Engineer: The target is Prophage PssSM-03, from Pseudomonas: MSKPFDMELFLTSVLTGSYATRQRHLRQAKVIQTAIAERWQRETPWVWQRKHVAWFLDHRLRERSDATRYYYRLTVELLVRRLEKTWFFKCQAKI

The starting nanobody, numbered sequentially along its chain, is: QVQLVETGGGLVQPGGSLRLSCTASGFTASNNVEYWVRQAPGKGLEWLSEIRVENGRISYADSVKGRFTISRDNAKNTLYLQMNSLQPDDTAVYFCAKVGIDEGGDPKAILYWGQGTQVTVSS

This is the structural model for those sequences.
């Protein structure tokens, strides 16, 4: 039998920090999931490719503040670590 | 048709050990991740341990690290959970789960789930 995807269960192995921090990561991960599913029809992280997450960071956050983009990048880092992928996204490079 | 069957649950005294087995049938080599979760009475699902089929990488929840050991017998297509030093709060229904990837134009991940096996730790 099958069960629906559960983002909290998916991230539990990599979530750390305070309750508030973990809840922010979960909320943001669900936002990312919804955006990628709507744009790419990739319903769960198990079927994401690097380009889907890069699109989210570069396109969906384009109008957001630097602080918001920073916090979403932290959540993306957790998702990528949970997937055990070696995806690299251009972080804010210090020139 | 994919089937997962858990065995090895039962009643055990505190400090005891059990070995759970999960045998899959109908699964292709495209499965991705295999893992164990449990559900204690009146609680949500708790992820315990997983193994990545591609590279054999293993991880554990902090609550079971050092006491539980996940392993796999590829020839038998069987996933194991060796549980040592069991305590009453380990009492739960234990499920195995496997992620299957349905390749195609729009790849989909399907989480296959066993029916669960009861583990009761009580004096």
């Amino acid at each position: 039998m099958s069960k629906p995807f559960d983002m909290e269960l998916f991230l539990t192995s990599v979530l750390t920090g305070s309750y508030a921090t973990r809840q922010r990561h979960l909320r943001q991960a669900k936002v990312i999931q919804t955006a990628i599913a709507e744009r790419w029809q990739r319903e769960t992280p198990w079927v994401w490719q690097r380009k889907h997450v890069a699109w989210f960071l570069d396109h969906r956050l384009r109008e957001r503040s630097d602080a918001t983009r920073y916090y979403y990048r932290l959540t993306v880092e957790l998702l990528v670590r949970r997937l055990e992928k070696t995806w690299f996204f251009k972080c804010q490079a210090k020139i | 048709q994919v089937q997962l069957v858990e065995t090895g649950g039962g009643l055990v005294q505190p400090g005891g050990s059990l070995r759970l087995s999960c045998t899959a049938s109908g699964f292709t080599a495209s499965n991705n991740v295999e893992y164990w979760v449990r559900q204690a009475p009146g609680k949500g699902l708790e992820w315990l341990s997983e193994i990545r089929v591609e590279n054999g990488r293993i991880s554990y929840a902090d609550s079971v690290k050092g006491r539980f050991t996940i392993s796999r017998d590829n020839a038998k297509n069987t996933l194991y959970l060796q549980m040592n030093s069991l305590q009453p709060d380990d009492t739960a229904v234990y499920f195995c789960a496997k992620v299957g990837i349905d390749e195609g134009g729009d790849p989909k991940a399907i989480l296959y789930w066993g029916q669960g096996t009861q583990v009761t730790v009580s004096s």

Analyst: All structures and binding outcomes here are computational estimates, and none has been measured.

Engineer: What does p.Glu50Tyr + p.Arg52Ile + p.Leu111Thr do to the nanobody?

Analyst: In CDR2, Glu50 forms a salt bridge with target Arg82, while Arg52 pairs with target Glu84 and hydrogen-bonds to the target backbone at Arg82 and Leu83. Leu111 in CDR3 grazes the target's N-terminus. The mutations are expected to reduce affinity, and no reliable pose emerges, plausibly because both charge pairs are removed. The starting design remains the template for further mutations.

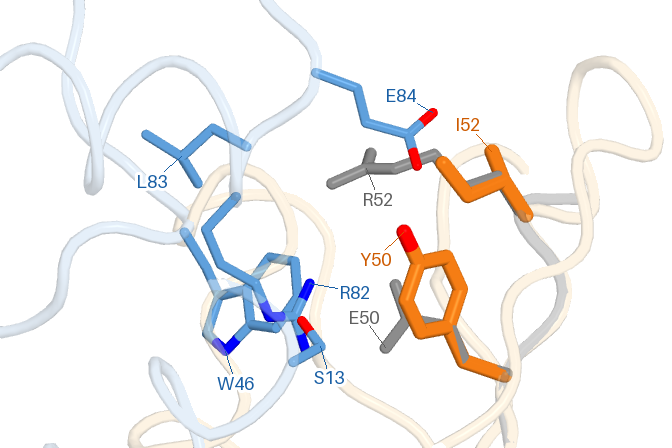
Mutations p.Glu50Tyr + p.Arg52Ile are overlaid on the template's pose near target Arg82 and Glu84, with old side chains gray, new ones orange and target residues blue. Only one of the repeated predictions is pictured each time, with dashes for its possible hydrogen bonds; only those that persist from model to model count as bonds in the text.

Engineer: How about p.Asn32Ser + p.Arg52Phe?

Analyst: Asn32 in CDR1 only brushes target Trp46, whereas Arg52 holds the target's Arg82 to Glu84 stretch. This design is inferior by the score and cannot be placed confidently. Phenylalanine has neither arginine's charge nor its hydrogen-bond donors, which may explain the loss.

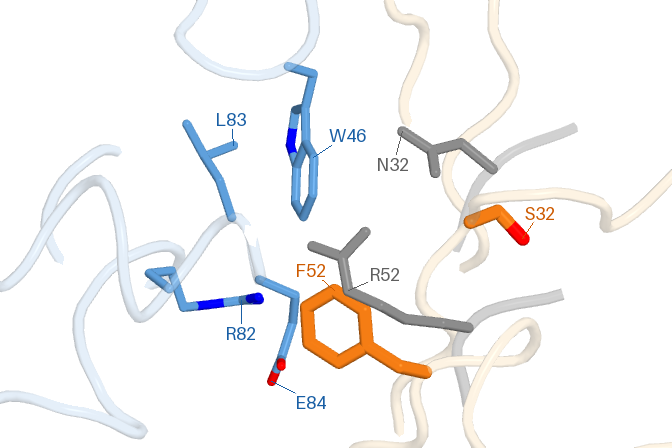
Mutations p.Asn32Ser + p.Arg52Phe appear with target Trp46, Arg82, Leu83 and Glu84.

Engineer: And p.Arg57Asn + p.Tyr112Ile?

Analyst: Arg57 in CDR2 makes a salt bridge with target Glu84, and Tyr112 in CDR3 just reaches target Met1. The predicted effect is positive, so this becomes the template. Asn57 hardly meets Glu84, while Ile112 rests against target Met1 and Ser2, and the binder's Trp113 stops packing against Met1. That salt bridge seems dispensable, though neither mutation can be credited alone.

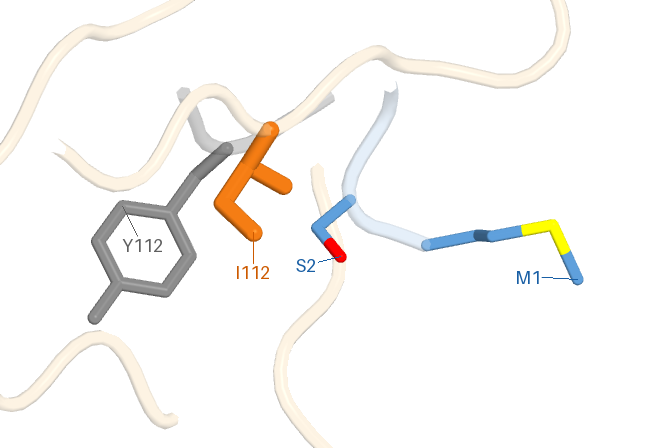
Mutation p.Tyr112Ile is shown beside target Met1 and Ser2.

Engineer: What happens with p.Arg52Trp + p.Lys108Leu?

Analyst: Arg52 bonds to the target's backbone and Glu84, while Lys108 in CDR3 skims target Val47. This design is much less likely to bind, by the model, and has no dependable pose. A bulky indole probably cannot reproduce arginine's polar contacts.

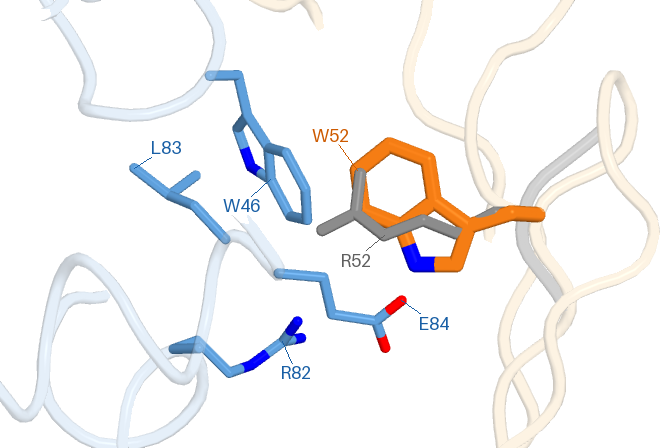
Mutation p.Arg52Trp is overlaid on the template's pose near target Trp46, Arg82 and Glu84.

Engineer: What about p.Asn57Glu + p.Ser59Arg?

Analyst: Both CDR2 residues lightly touch target Glu84. The pair is predicted to be damaging. Arg59 gains a salt bridge with Glu84, but Glu57 puts a negative charge beside it, and binder Arg52 loses its hydrogen bond to the backbone of target Arg82. Those costs may outweigh the new attraction.

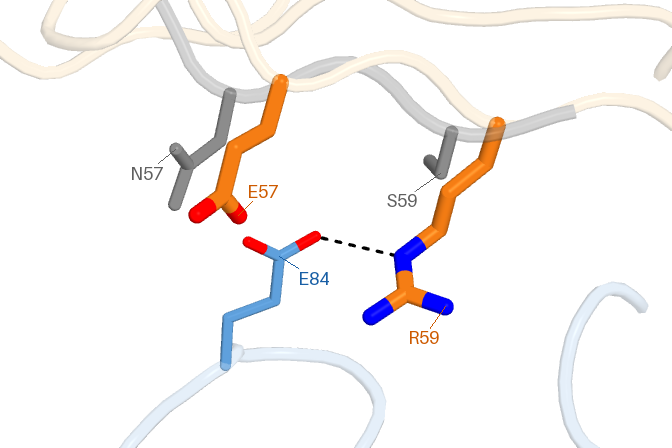
Mutations p.Asn57Glu + p.Ser59Arg are drawn with target Glu84.

Engineer: How does p.Val33Ile + p.Ile112Tyr fare?

Analyst: Val33 in CDR1 lies against target Trp46, and Ile112 against target Met1 and Ser2. The predicted effect is negative, with the pose left uncertain. An extra carbon may crowd Trp46, but its effect cannot be separated from the return of tyrosine.

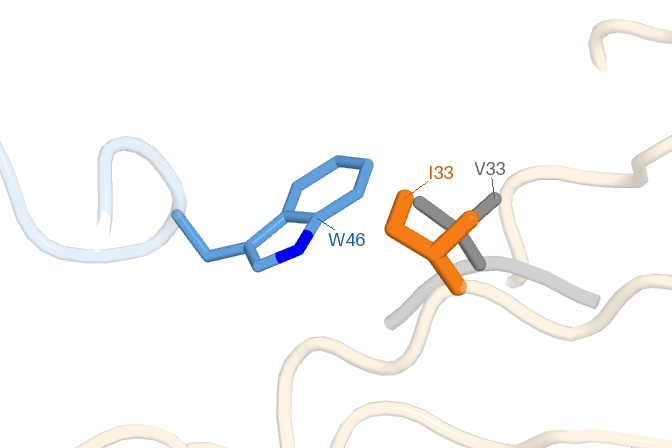
Mutation p.Val33Ile is shown next to target Trp46.

Engineer: And p.Arg52Trp + p.Asp106Leu + p.Ile110His?

Analyst: Arg52 engages target Arg82 through Glu84. In CDR3, Asp106 leans on target Gln41, and Ile110 has no lasting contact. The mutations are expected to reduce affinity sharply, and the complex is unresolved. Both designs containing Trp52 fall a long way, which casts suspicion on that residue.

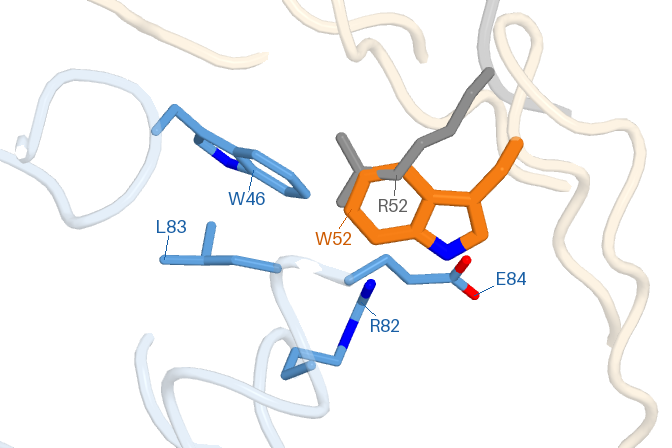
Mutation p.Arg52Trp appears among target Trp46, Arg82, Leu83 and Glu84.

Engineer: What comes of p.Val99Tyr + p.Ile101Leu?

Analyst: These CDR3 residues make hydrophobic contacts, Val99 with target Trp46 and Ile101 with target Val47. The design is far inferior by the score and lacks a convincing pose. Tyrosine may be too large here, and leucine's different branching could also disturb the fit.

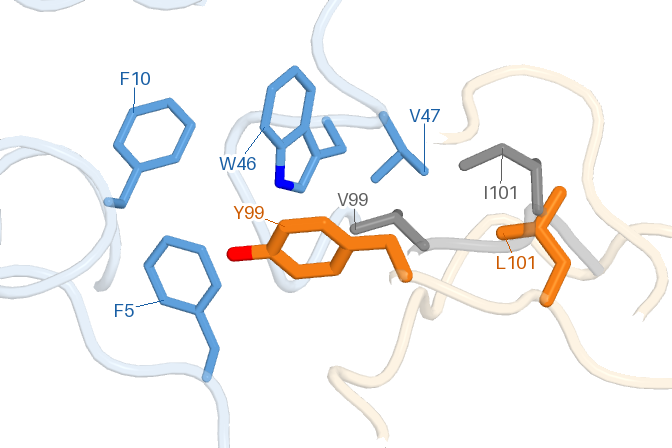
Mutations p.Val99Tyr + p.Ile101Leu are shown with target Phe5, Phe10, Trp46 and Val47.

Engineer: What about p.Arg52Phe + p.Ile112Tyr?

Analyst: Arg52 supplies hydrogen bonds to the backbone of target Arg82 and Leu83, and Ile112 covers the target's first two residues. The design is less likely to bind, by the model. Its contacts cannot be assigned, but losing arginine's bonds is again a reasonable explanation.

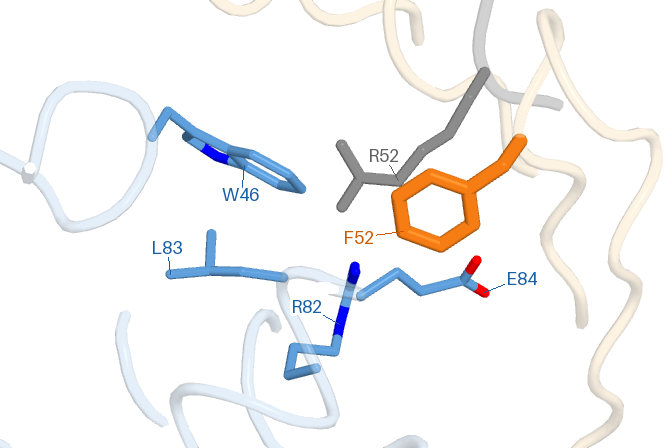
Mutation p.Arg52Phe is drawn near target Trp46, Arg82, Leu83 and Glu84.

Engineer: And p.Arg52Tyr + p.Asp106Pro?

Analyst: Arg52 has those same bonds, and Asp106 touches target Gln41. This pair is predicted to be highly damaging, with no trustworthy placement. Tyrosine's hydroxyl is probably a poor substitute for a charged group with several donors, and proline could also distort CDR3.

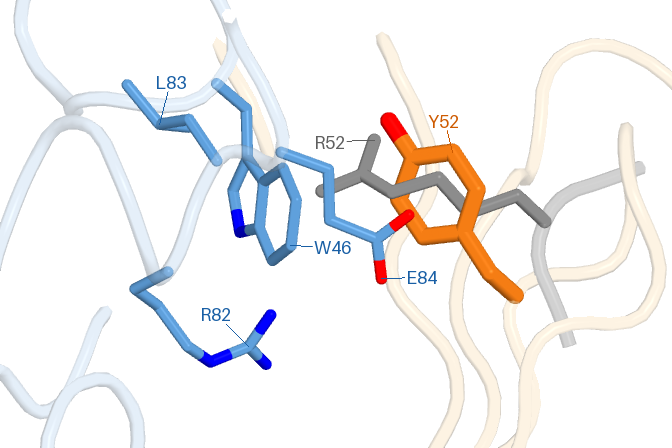
Mutation p.Arg52Tyr appears beside target Trp46, Arg82, Leu83 and Glu84.

Engineer: How about p.Pro107His + p.Leu111Glu?

Analyst: In the template's CDR3, Pro107 sits against target Arg42 and Val47, and Leu111 shares a backbone hydrogen bond with target Lys3. The mutations are expected to enhance affinity, and both enter the template. His107 packs against Arg42 and hydrogen-bonds to it, although binder Ile101 loses its contact with Val47. Glu111 keeps the Lys3 bond, which needs no particular side chain. Its negative charge may suit that lysine's surroundings, but either mutation could be responsible.

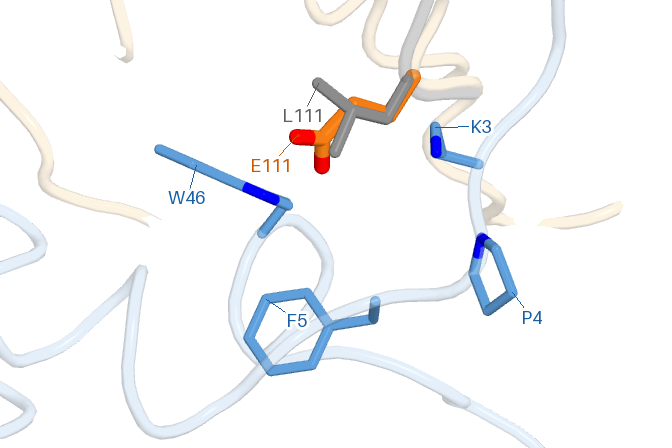
Mutation p.Leu111Glu is shown with target Lys3, Pro4, Phe5 and Trp46.

Engineer: What does p.Ile101Tyr + p.Ala109Phe + p.Ile112Leu do?

Analyst: Ile101 and Ala109 both rest on target Trp46, and Ile112 on target Met1 and Ser2. The predicted effect is strongly negative, and no clear binding mode remains. Two added aromatic rings may overfill the space around Trp46.

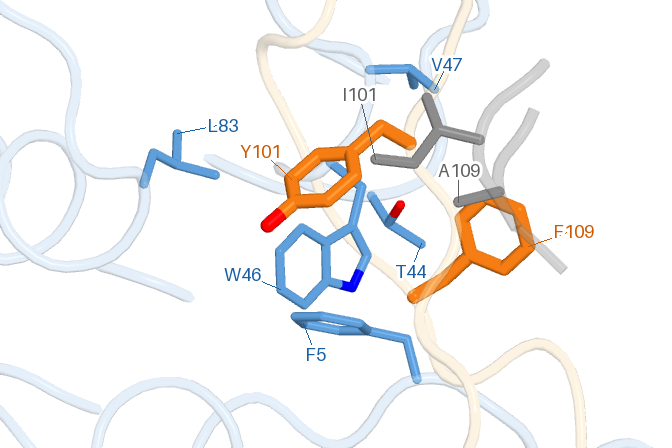
Mutations p.Ile101Tyr + p.Ala109Phe are overlaid on the template's pose near target Thr44, Trp46 and Val47.

Engineer: And p.Val53Gln + p.His107Trp + p.Ala109Ser?

Analyst: Val53 in CDR2 has no persistent target contact, His107 hydrogen-bonds to target Arg42, and Ala109 meets target Trp46. The design is superior by the score and becomes the template. Gln53 also lacks a steady contact, and Trp107 lies against Arg42 without the hydrogen bond. Ser109 stays on Trp46 while adding a hydrogen bond to target Thr44. A small hydroxyl seems to fit there, but that does not establish the source of the gain.

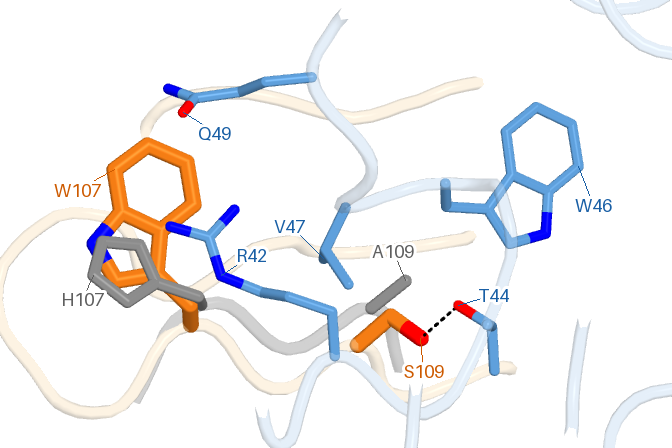
Mutations p.His107Trp + p.Ala109Ser appear with target Arg42, Thr44 and Trp46.

Engineer: What happens with p.Trp107Pro + p.Ser109Ala + p.Ile112Tyr?

Analyst: Trp107 contacts target Arg42, Ser109 target Thr44 and Trp46, and Ile112 the target's N-terminus. These reversions are predicted to be tolerated, with about the same result, so the template stays. Pro107 and Ala109 still meet Arg42 and Trp46, but the Thr44 bond disappears and Tyr112 only grazes the N-terminus. Binder Ile101 loses its packing against Trp46, while binder Glu111 gains a hydrogen bond to it, possibly compensating.

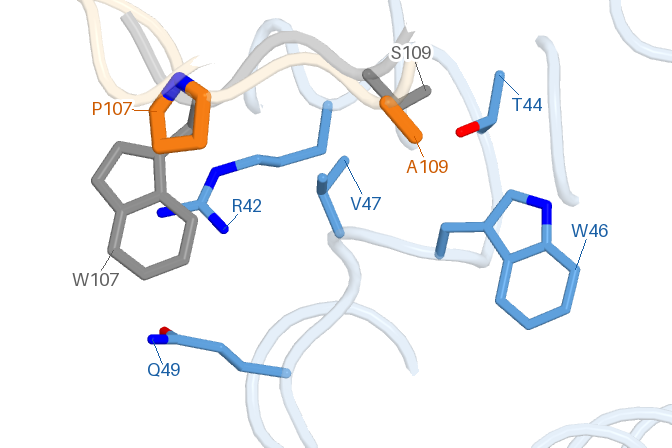
Mutations p.Trp107Pro + p.Ser109Ala are drawn with target Arg42, Thr44 and Trp46.

Engineer: What about p.Asn31Arg + p.Arg52Phe + p.Trp107Pro?

Analyst: Asn31 in CDR1 has no stable contact, and Trp107 rests on target Arg42. Arg52 still bonds to the target backbone, though it now touches target Glu84 without a salt bridge. The design is far less likely to bind, by the model, and its pose is unreliable. Since Pro107 is tolerated in the preceding design, losing Arg52 is the likelier cause, perhaps compounded by Arg31.

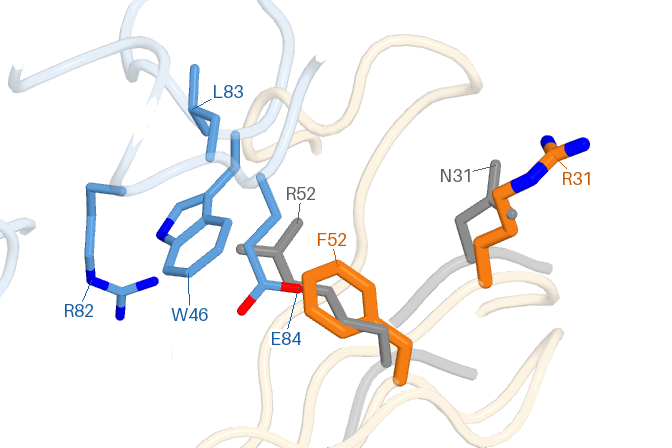
Mutations p.Asn31Arg + p.Arg52Phe are overlaid on the template's pose near target Trp46, Arg82 and Glu84.

Engineer: How does p.Trp107Pro + p.Ser109Ala fare?

Analyst: Trp107 again starts on target Arg42, and Ser109 on target Thr44 and Trp46. The predicted effect is roughly neutral, and the template is kept. Pro107 meets target Arg42 and Val47, while Ala109 keeps only Trp46, so the Thr44 bond appears optional. The earlier gain may involve Gln53 or the removal of His107, but the contacts do not explain it. Results are similar with or without p.Ile112Tyr, suggesting that Ile112 matters little in this background.

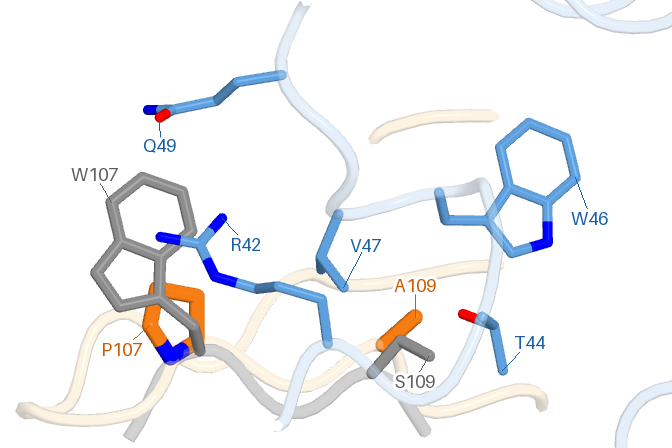
Mutations p.Trp107Pro + p.Ser109Ala appear beside target Arg42, Thr44, Trp46 and Val47.

Engineer: And p.Val99Asp + p.Glu111Phe?

Analyst: Val99 presses against target Trp46, and Glu111 pairs its backbone with that of target Lys3. The mutations are expected to reduce affinity greatly, leaving no credible pose. Burying aspartate's charge against an aromatic ring is probably costly, and phenylalanine may add crowding.

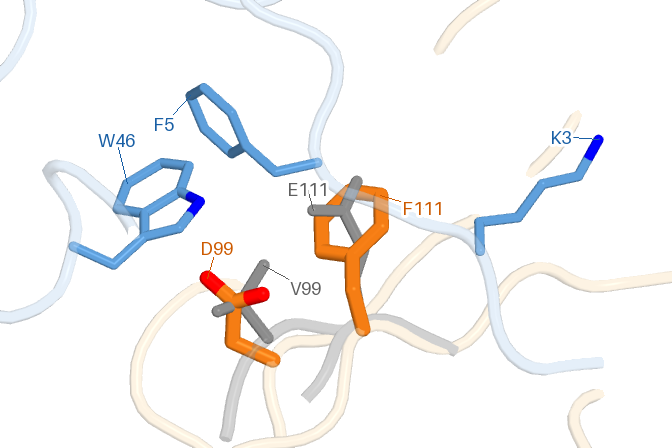
Mutations p.Val99Asp + p.Glu111Phe are overlaid on the template's pose near target Lys3, Phe5 and Trp46.

Engineer: What comes of p.Tyr35Arg + p.Arg52Glu + p.Ile101Arg?

Analyst: Tyr35 in CDR1 brushes target Leu9, Arg52 bonds to the target backbone, and Ile101 lies on target Trp46. The combination is predicted to be severely damaging, and its placement is uncertain. Glu52 cannot donate arginine's hydrogen bonds and may repel target Glu84, while both new arginines would bring charge to hydrophobic surfaces.

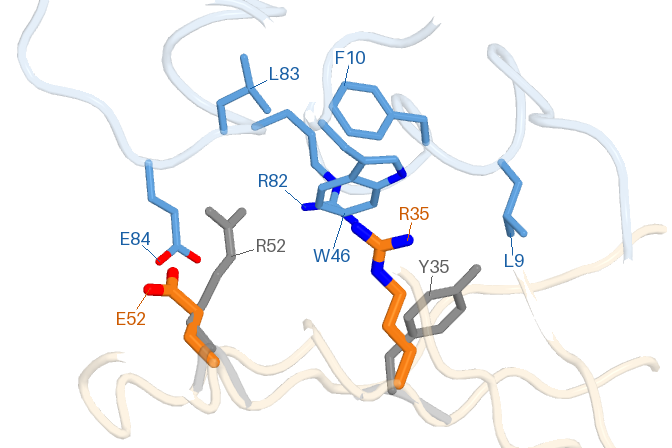
Mutations p.Tyr35Arg + p.Arg52Glu are overlaid on the template's pose near target Leu9, Arg82 and Glu84.

Engineer: Which design is best overall?

Analyst: It is the template carrying p.Val53Gln + p.Arg57Asn + p.Pro107Trp + p.Ala109Ser + p.Leu111Glu + p.Tyr112Ile. It is far superior to the start by the score, and its interface is predicted with moderate confidence.

Its sequence is: QVQLVETGGGLVQPGGSLRLSCTASGFTASNNVEYWVRQAPGKGLEWLSEIRQENGNISYADSVKGRFTISRDNAKNTLYLQMNSLQPDDTAVYFCAKVGIDEGGDWKSIEIWGQGTQVTVSS

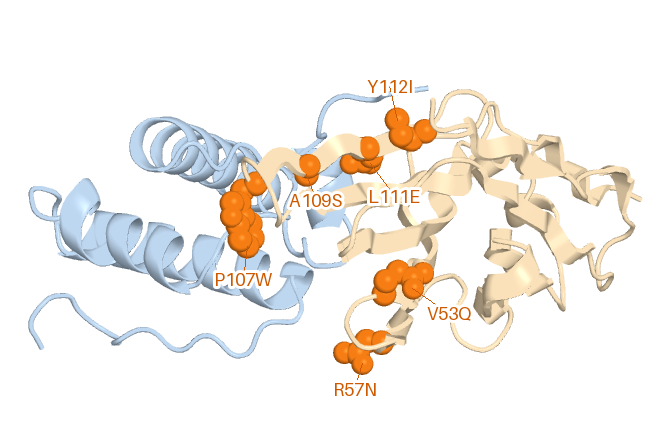
The whole final complex shows the target in pale blue and the binder in pale orange, with side chains that differ from the start as orange spheres.

Engineer: What does this target want from a binder?

Analyst: The predictions favor Arg52 donating hydrogen bonds to the backbone of target Arg82 and Leu83, with binder Glu50 pairing with Arg82. Every design replacing Arg52 fares worse, although each also carries other mutations. Around target Trp46, they favor the binder's aliphatic Val33, Val99 and Ile101, plus a small alanine or serine at 109.

In the modelled framework, Val37, Leu45 and Trp113 cover target Leu9, while the backbones of binder Glu111 and Trp113 hold target Lys3 and Met1. There is more freedom at binder position 107, where proline, histidine and tryptophan all meet target Arg42. The predictions disfavor aromatic, aliphatic or acidic replacements for Arg52, added bulk or charge in the cluster around target Trp46 and, more tentatively, another acidic side chain beside target Glu84.